# Interface edits in a minibinder against a NusG-like protein

The target was a NusG-like N-terminal domain-containing protein from Verrucomicrobiota.

Target sequence: MAAHALECLPQEGASRNPNFCYGCDSTARQMSCDRKTHQATLTVMSDGWEAPPAWYCVRSRIKHEHIAAGQLKQLPDVEVFCPRVRFQRATRRGKVWFTEALFPNYLFARFALRNLRLIQAAQGVAGVVHFGDYFATVAEEIITDLRVALDDSDLKEFPNAVAPGDEVVIADGSFMGITAVVQRLLPAKDRVRVLLEFLGRTVETELPATSLVKTGINPRL

Starting binder: MKYEEYQKQFQKELKKYVKKIKSLDFSGKDMREKIKKLSKQFIKFLDELEEEYKKEQKKKKKKQ

Predicted structure:
């Protein structure tokens, strides 16, 4: 087990080898270290137990990114950023909303390493990205840049508005599932004139704007 | 390769990914597929980086 205490020993000055530290032979040492006594049963410190909070990359269980984010947000002194995108898709059963994590299986959390065990114990969390005894950190500027890219939100919706020339899939009605090209918007009626191919013939028809989904969305199956 | 090098590679690639996301026109065509492609590329990189670290630790143990 990787040891994490710097002041425990000595072997090469390293706390990486667990043969001198207890309770810590699993990844993190107990953070109950009493500094007066130098009885170091502390969680070792890729960044030190007393390091200020930093951003870390948290690994979630598959498709549990949002669940893990919700659980971590309940912890004191933990900031969470779990960026997601949302879009509509035409399916065999009509238009549906899908939400996907921008980083599948991962999210970001800002916390102090003394709280590591609370982070690791949260529902949906599978671990924190690390290389040996050291937990990978994320620069604050990267988090800020990403928030700005998502309009200071953790959920970005793709636009669904159509324009002349766009390829669309018809999401309900008689032509459900057929690809069409937008010819003209008819805003007063909330309808769109489209051009499609049906039974080998080019057909122009008017459909409700709400029945169209821009292409580039995964197929239904 | 030492931890500091792994940390540098991780930060560098994450920064590149975020720059690519920032440069996207979210109203543009095929945006979802572009984002999915970038995301998959980054996640694959991260998985490979972690695996590379594990392999190097195994090699060091074998040489002893």
């Amino acid at each position: 087990m990787a040891a994490h205490a710097l002041e425990c020993l000595p072997q090469e000055g390293a706390s990486r080898n667990p043969n001198f530290c207890y309770g810590c032979d699993s990844t993190a040492r107990q953070m109950s270290c009493d500094r007066k006594t130098h009885q170091a049963t502390l969680t070792v410190m890729s960044d030190g137990w007393e390091a200020p909070p930093a951003w870390y990359c948290v690994r979630s269980r598959i498709k549990h990114e949002h669940i893990a984010a919700g659980q971590l947000k309940q912890l004191p002194d933990v900031e969470v950023f779990c960026p997601r995108v949302r879009f509509q898709r035409a399916t065999r059963r009509g238009k549906v909303w899908f939400t996907e994590a921008l980083f599948p299986n991962y999210l970001f959390a800002r916390f102090a390493l003394r709280n590591l065990r609370l982070i690791q114990a949260a529902q949906g969390v599978a671990g924190v990205v690390h290389f040996g005894d050291y937990f990978a950190t994320v620069a604050e500027e990267i988090i800020t840049d990403l928030r700005v890219a998502l309009d200071d939100s953790d959920l970005k919706e793709f636009p669904n508005a159509v324009a002349p020339g766009d390829e669309v899939v018809i999401a309900d009605g008689s032509f459900m599932g057929i690809t069409a090209v937008v010819q003209r918007l008819l805003p007063a009626k909330d309808r769109v004139r489209v051009l499609l191919e049906f039974l080998g013939r080019t057909v122009e028809t008017e459909l409700p704007a709400t029945s169209l989904v821009k292409t580039g969305i995964n197929p239904r199956l | 390769m030492k931890y500091e090098e792994y940390q540098k590679q991780f930060q560098k690639e994450l920064k590149k990914y975020v720059k690519k996301i920032k440069s996207l026109d979210f109203s543009g065509k095929d945006m979802r597929e572009k984002i999915k492609k970038l995301s998959k590329q980054f996640i694959k990189f991260l998985d490979e980086l972690e695996e590379e670290y594990k392999k190097e630790q195994k090699k060091k143990k074998k040489k002893q």

All structures and binding outcomes described here were predicted rather than measured.

## Trial 1: Phe10Lys/Gln11Trp

Binder Phe10 rested against target Cys57, Ala136 and Val138, while Gln11 hydrogen-bonded to the target backbone at Thr137 and Ala139. Phe10Lys/Gln11Trp had a neutral influence on predicted binding, and the starting design remained the incumbent. In a different pose, Lys10 approached the like-charged target Arg59, while Trp11 covered target Cys57, Val129, Phe131 and Ala136, perhaps standing in for the lost ring.

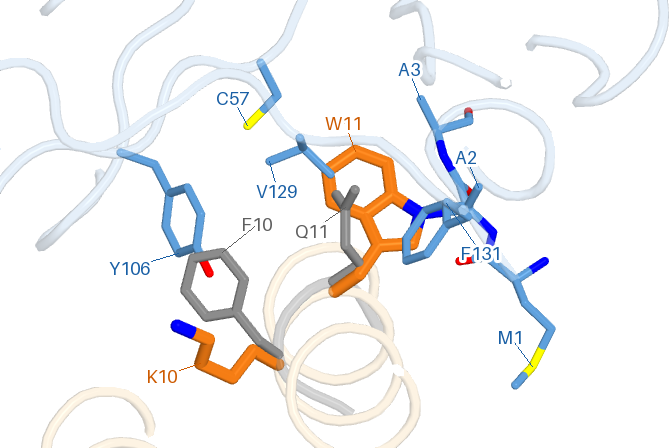
Phe10Lys/Gln11Trp near target Cys57, Val129 and Phe131, with the old binder overlaid on the new pose (old side chains gray, new orange, target residues blue). Only one of the repeated predictions is pictured each time, with dashes for its possible hydrogen bonds; some don't hold up in repeat predictions, and the text doesn't count them.

## Trial 2: Tyr6Leu/Ile35Val

Binder Tyr6 and Ile35 touched target Phe131 and Phe158, respectively. Against the incumbent, the predicted binding of Tyr6Leu/Ile35Val was judged worse, and the pair was dropped. Both smaller residues kept their partners. They may have covered those rings less fully, but the contacts alone did not explain the loss.

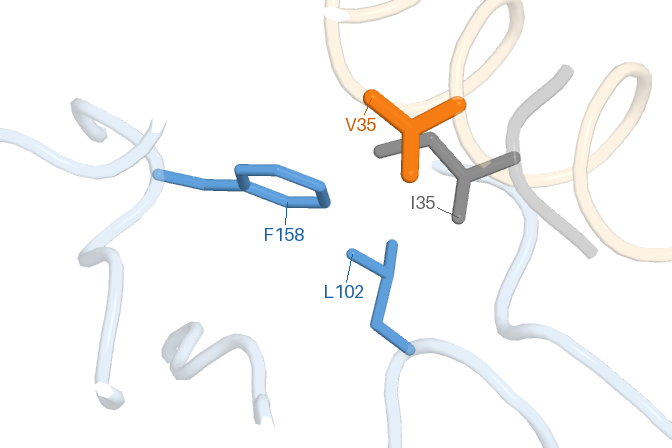
Ile35Val beside target Leu102 and Phe158.

## Trial 3: Glu33Leu

Binder Glu33 only grazed target Gly216 and Ile217. For Glu33Leu, binding was expected to hold, and the incumbent stayed. Leucine settled against both loop residues, suggesting that extra nonpolar contact there was worth little.

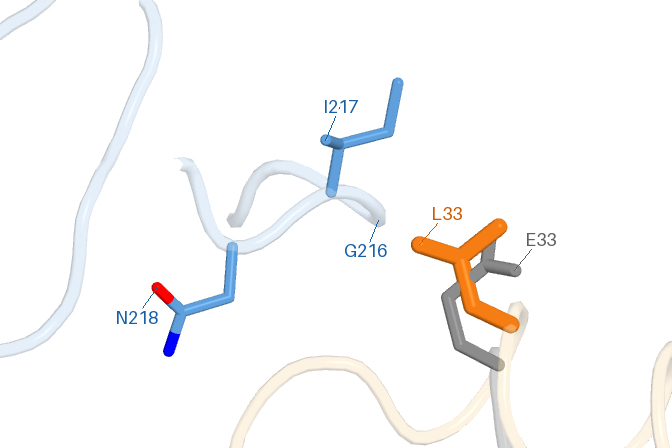
Glu33Leu beside target Gly216, Ile217 and Asn218.

## Trial 4: Leu14Lys/Phe26Tyr

Binder Leu14, in helix 1, sat among target Phe103, Phe108, Val138 and Ile142, while Phe26, in the binder's loop, touched target Lys156 and Phe158. The modelled binding of Leu14Lys/Phe26Tyr was far weaker than the incumbent's, and the variant was discarded. No reliable pose emerged. Placing a charge in a hydrophobic pocket was the likelier cause, although neither edit was tested alone.

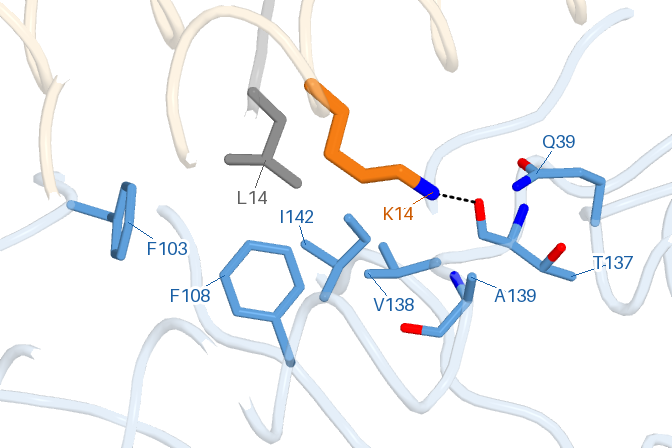
Leu14Lys with target Phe103, Phe108, Val138 and Ile142.

## Trial 5: Gln11Leu/Arg32Glu

Binder Gln11 bonded to the target backbone. Arg32, in binder helix 2, touched target Phe87 and Phe158 and paired with Glu100, but lay near the positive Arg89. Gln11Leu/Arg32Glu left predicted binding about level and was not retained. Glu32 formed a salt bridge with target Arg89 while lying near Glu100, which now paired with binder Lys36. Meanwhile, Leu11 made only glancing contact and binder Gln7 lost its hydrogen bonds to target Thr137, so gains and losses may have cancelled.

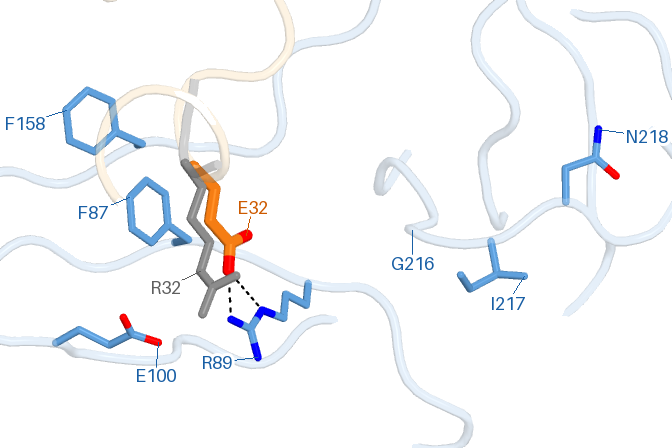
Arg32Glu among target Phe87, Arg89 and Glu100.

## Trial 6: Phe26Pro/Arg32Glu

Binder Phe26 lay against target Lys156 and Phe158, and binder Arg32 faced target Arg89 and Glu100. Compared with the incumbent, Phe26Pro/Arg32Glu was predicted to bind better, and it became the new incumbent. The pose shifted, leaving Pro26 without a lasting contact. Binder Glu32 and Lys36 again paired with target Arg89 and Glu100, respectively. Better charge matching plausibly helped, as might a stiffer loop, but the contributions were not separated.

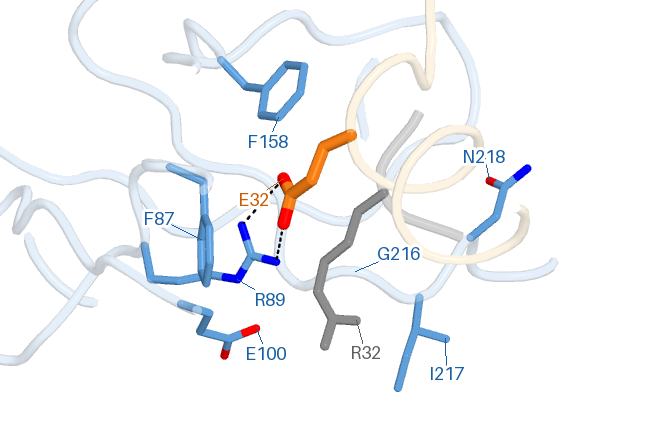
Arg32Glu with target Phe87, Arg89, Glu100 and Phe158.

## Trial 7: Leu14Met

Binder Leu14 now contacted target Phe108, Val138 and Ile142. For Leu14Met, binding was expected to fall, so leucine stayed. Methionine kept target Phe108 and Ile142 but lost Val138 as the pose shifted. Hydrophobicity alone seemed insufficient, and leucine's branched shape probably fitted the pocket better.

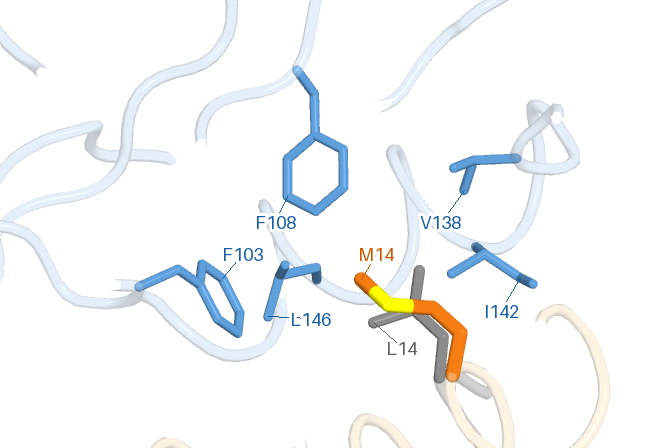
Leu14Met among target Phe108, Val138 and Ile142.

## Trial 8: Lys36Glu

Binder Lys36 touched target Phe87 and formed a salt bridge with Glu100, close to Arg89. The computed binding of Lys36Glu was on par with that of the incumbent, which was kept. Glu36 found no stable partner, but binder Leu14 and Tyr17 re-engaged target Phe103 and Leu102 in a shifted pose, possibly offsetting the lost bridge.

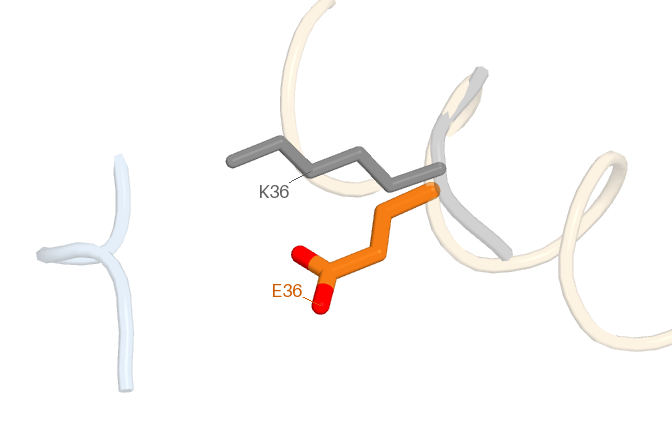
Lys36Glu, with the old binder overlaid on the new pose and no target residue near enough to draw.

## Trial 9: Leu46Trp

Binder Leu46, in helix 2, lay against target Tyr106 and Val129. Leu46Trp was predicted to disfavor binding and was rejected. Tryptophan kept those partners and reached target Cys57, but binder Gln11, Glu32 and Ser39 lost packing contacts. The bulky ring may have nudged the binder into a poorer overall fit.

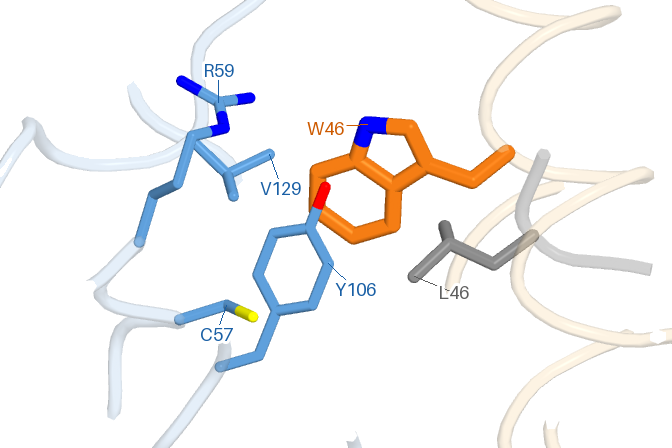
Leu46Trp beside target Cys57, Tyr106 and Val129.

## Trial 10: Met31Ala

Binder Met31, early in helix 2, touched target Phe158. Set against the incumbent, Met31Ala was judged equivalent in predicted binding and was not adopted. Alanine still reached the same ring after a shift in pose, suggesting that a long side chain was unnecessary.

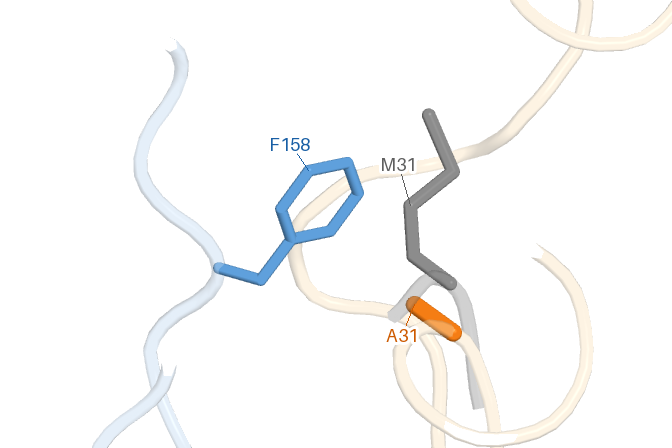
Met31Ala beside target Phe158.

## Trial 11: Glu5Lys/Gln11Leu

Binder Glu5 had no persistent contact, whereas Gln11 touched target Val138 and Ile142 and hydrogen-bonded to the Ala139 backbone. For Glu5Lys/Gln11Leu, a fall in binding was predicted, and the incumbent stood. Lys5 remained unengaged, Leu11 merely brushed the target, and binder Gln7 lost a hydrogen bond to target Thr137. As in trial 5, removing the amide at position 11 probably disturbed this polar network, although an effect of Glu5Lys could not be excluded.

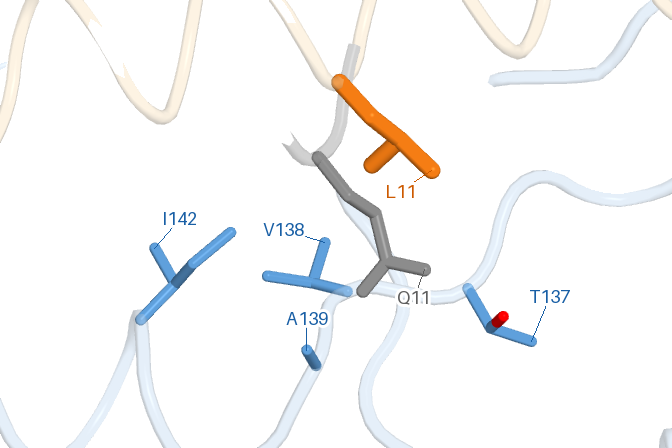
Gln11Leu near target Thr137, Val138, Ala139 and Ile142.

## Trial 12: Leu14Tyr/Tyr53Trp

Binder Leu14 occupied the pocket of target Phe108, Val138 and Ile142, and binder Tyr53 covered target Phe131 and Gly132. The modelled binding of Leu14Tyr/Tyr53Trp was much weaker than the incumbent's, and neither edit was kept. Both replacements retained these partners, and Tyr14 added target Ile143. Crowding or a buried hydroxyl would fit the earlier sensitivity of position 14, but Trp53 may have contributed.

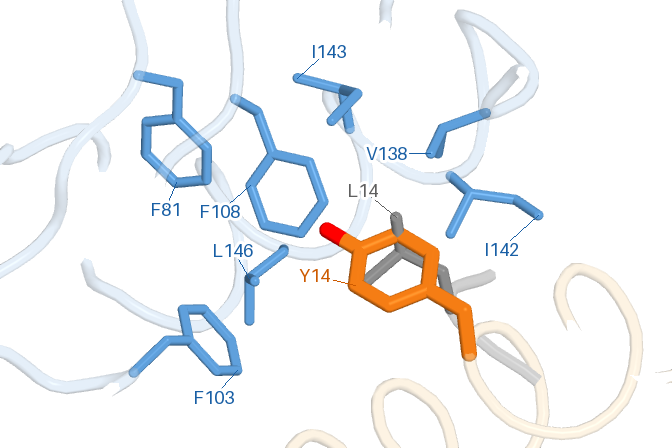
Leu14Tyr among target Phe108, Val138, Ile142 and Ile143.

## Trial 13: Ile21Phe

Binder Ile21, in helix 1, scarcely reached target Ala149. Ile21Phe was predicted to favor binding and was carried into the incumbent. The ring met target Leu102, Ala149 and Leu150, and binder Leu14 regained target Phe103 as the pose adjusted. Phenylalanine probably filled hydrophobic space that isoleucine had left open.

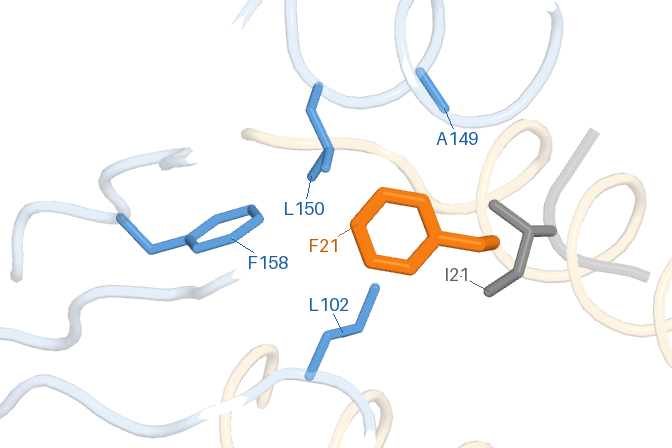
Ile21Phe among target Leu102, Ala149 and Leu150.

## Trial 14: Gln7Glu/Ser39Thr

Binder Gln7 hydrogen-bonded to target Thr137, and binder Ser39 to the backbone of target Leu102. The predicted binding of Gln7Glu/Ser39Thr was judged equivalent to that of the incumbent, which remained. Both replacements preserved those bonds, probably explaining the tolerance. Glu7 also touched target Tyr134, and Thr39 met target Phe103.

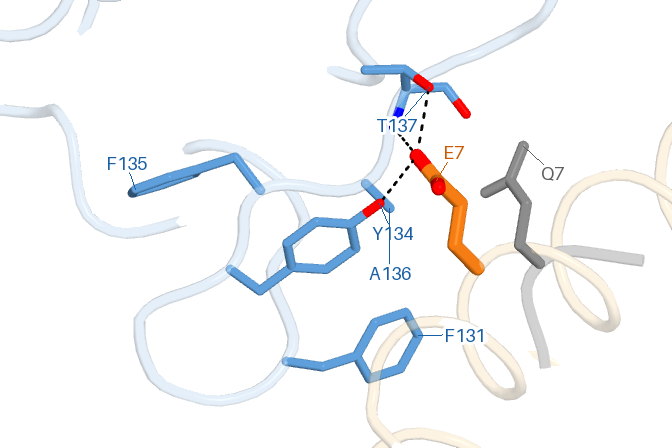
Gln7Glu beside target Tyr134, Ala136 and Thr137.

## Trial 15: Asp30Glu/Ile43Glu

Asp30, in the binder's loop, hydrogen-bonded to the backbone of target Gly216, while binder Ile43 rested on target Phe103 and Tyr106. For Asp30Glu/Ile43Glu, binding was expected to decline, and the pair was set aside. Glu30 traded its bond for contact with target Ile217, and Glu43 left the rings to hydrogen-bond with target Asn105. The lost hydrophobic packing was a plausible cost, though either edit could have been responsible.

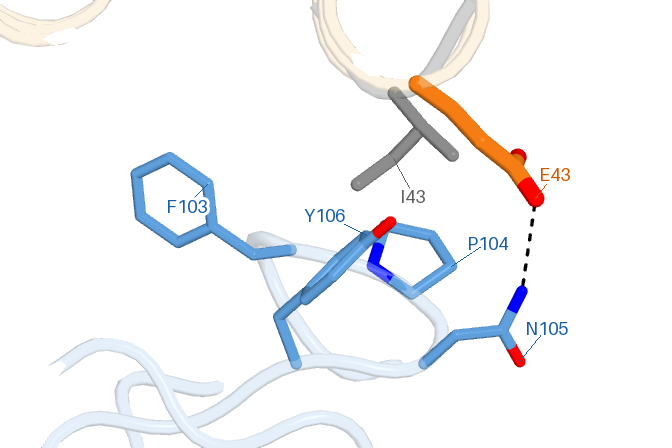
Ile43Glu near target Phe103, Asn105 and Tyr106.

## The final design and the target's preferences

The best design overall came from trial 13. It carried Ile21Phe/Phe26Pro/Arg32Glu and was predicted to bind better than the start, through a confidently modelled interface.

Final binder: MKYEEYQKQFQKELKKYVKKFKSLDPSGKDMEEKIKKLSKQFIKFLDELEEEYKKEQKKKKKKQ

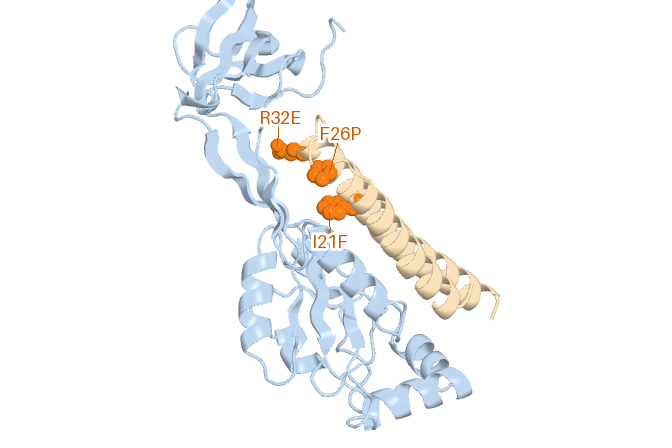
The final complex, with the target pale blue, the binder pale orange and the Ile21Phe/Phe26Pro/Arg32Glu side chains as orange spheres.

The predictions favored a closely fitted hydrophobic face on the binder: leucine at position 14, against target Phe108, Val138 and Ile142, and phenylalanine at 21, against target Leu102, Ala149 and Leu150. Binder Ile43 and Leu46 continued this face over target Tyr106, while the binder's aromatic residues at 6, 10 and 53 met target Phe131.

Among polar positions, they favored hydrogen-bonding side chains at binder 7, 11 and 39 and, in combination with Pro26, glutamate at 32 facing target Arg89. Binder positions 31, 33 and 36 tolerated the replacements tried. The predictions argued against methionine at 14 and tryptophan at 46. On the less certain evidence of paired edits, they also disfavored charge or bulk at 14, leucine at 11, an acid at 43, and smaller side chains at 6 and 35.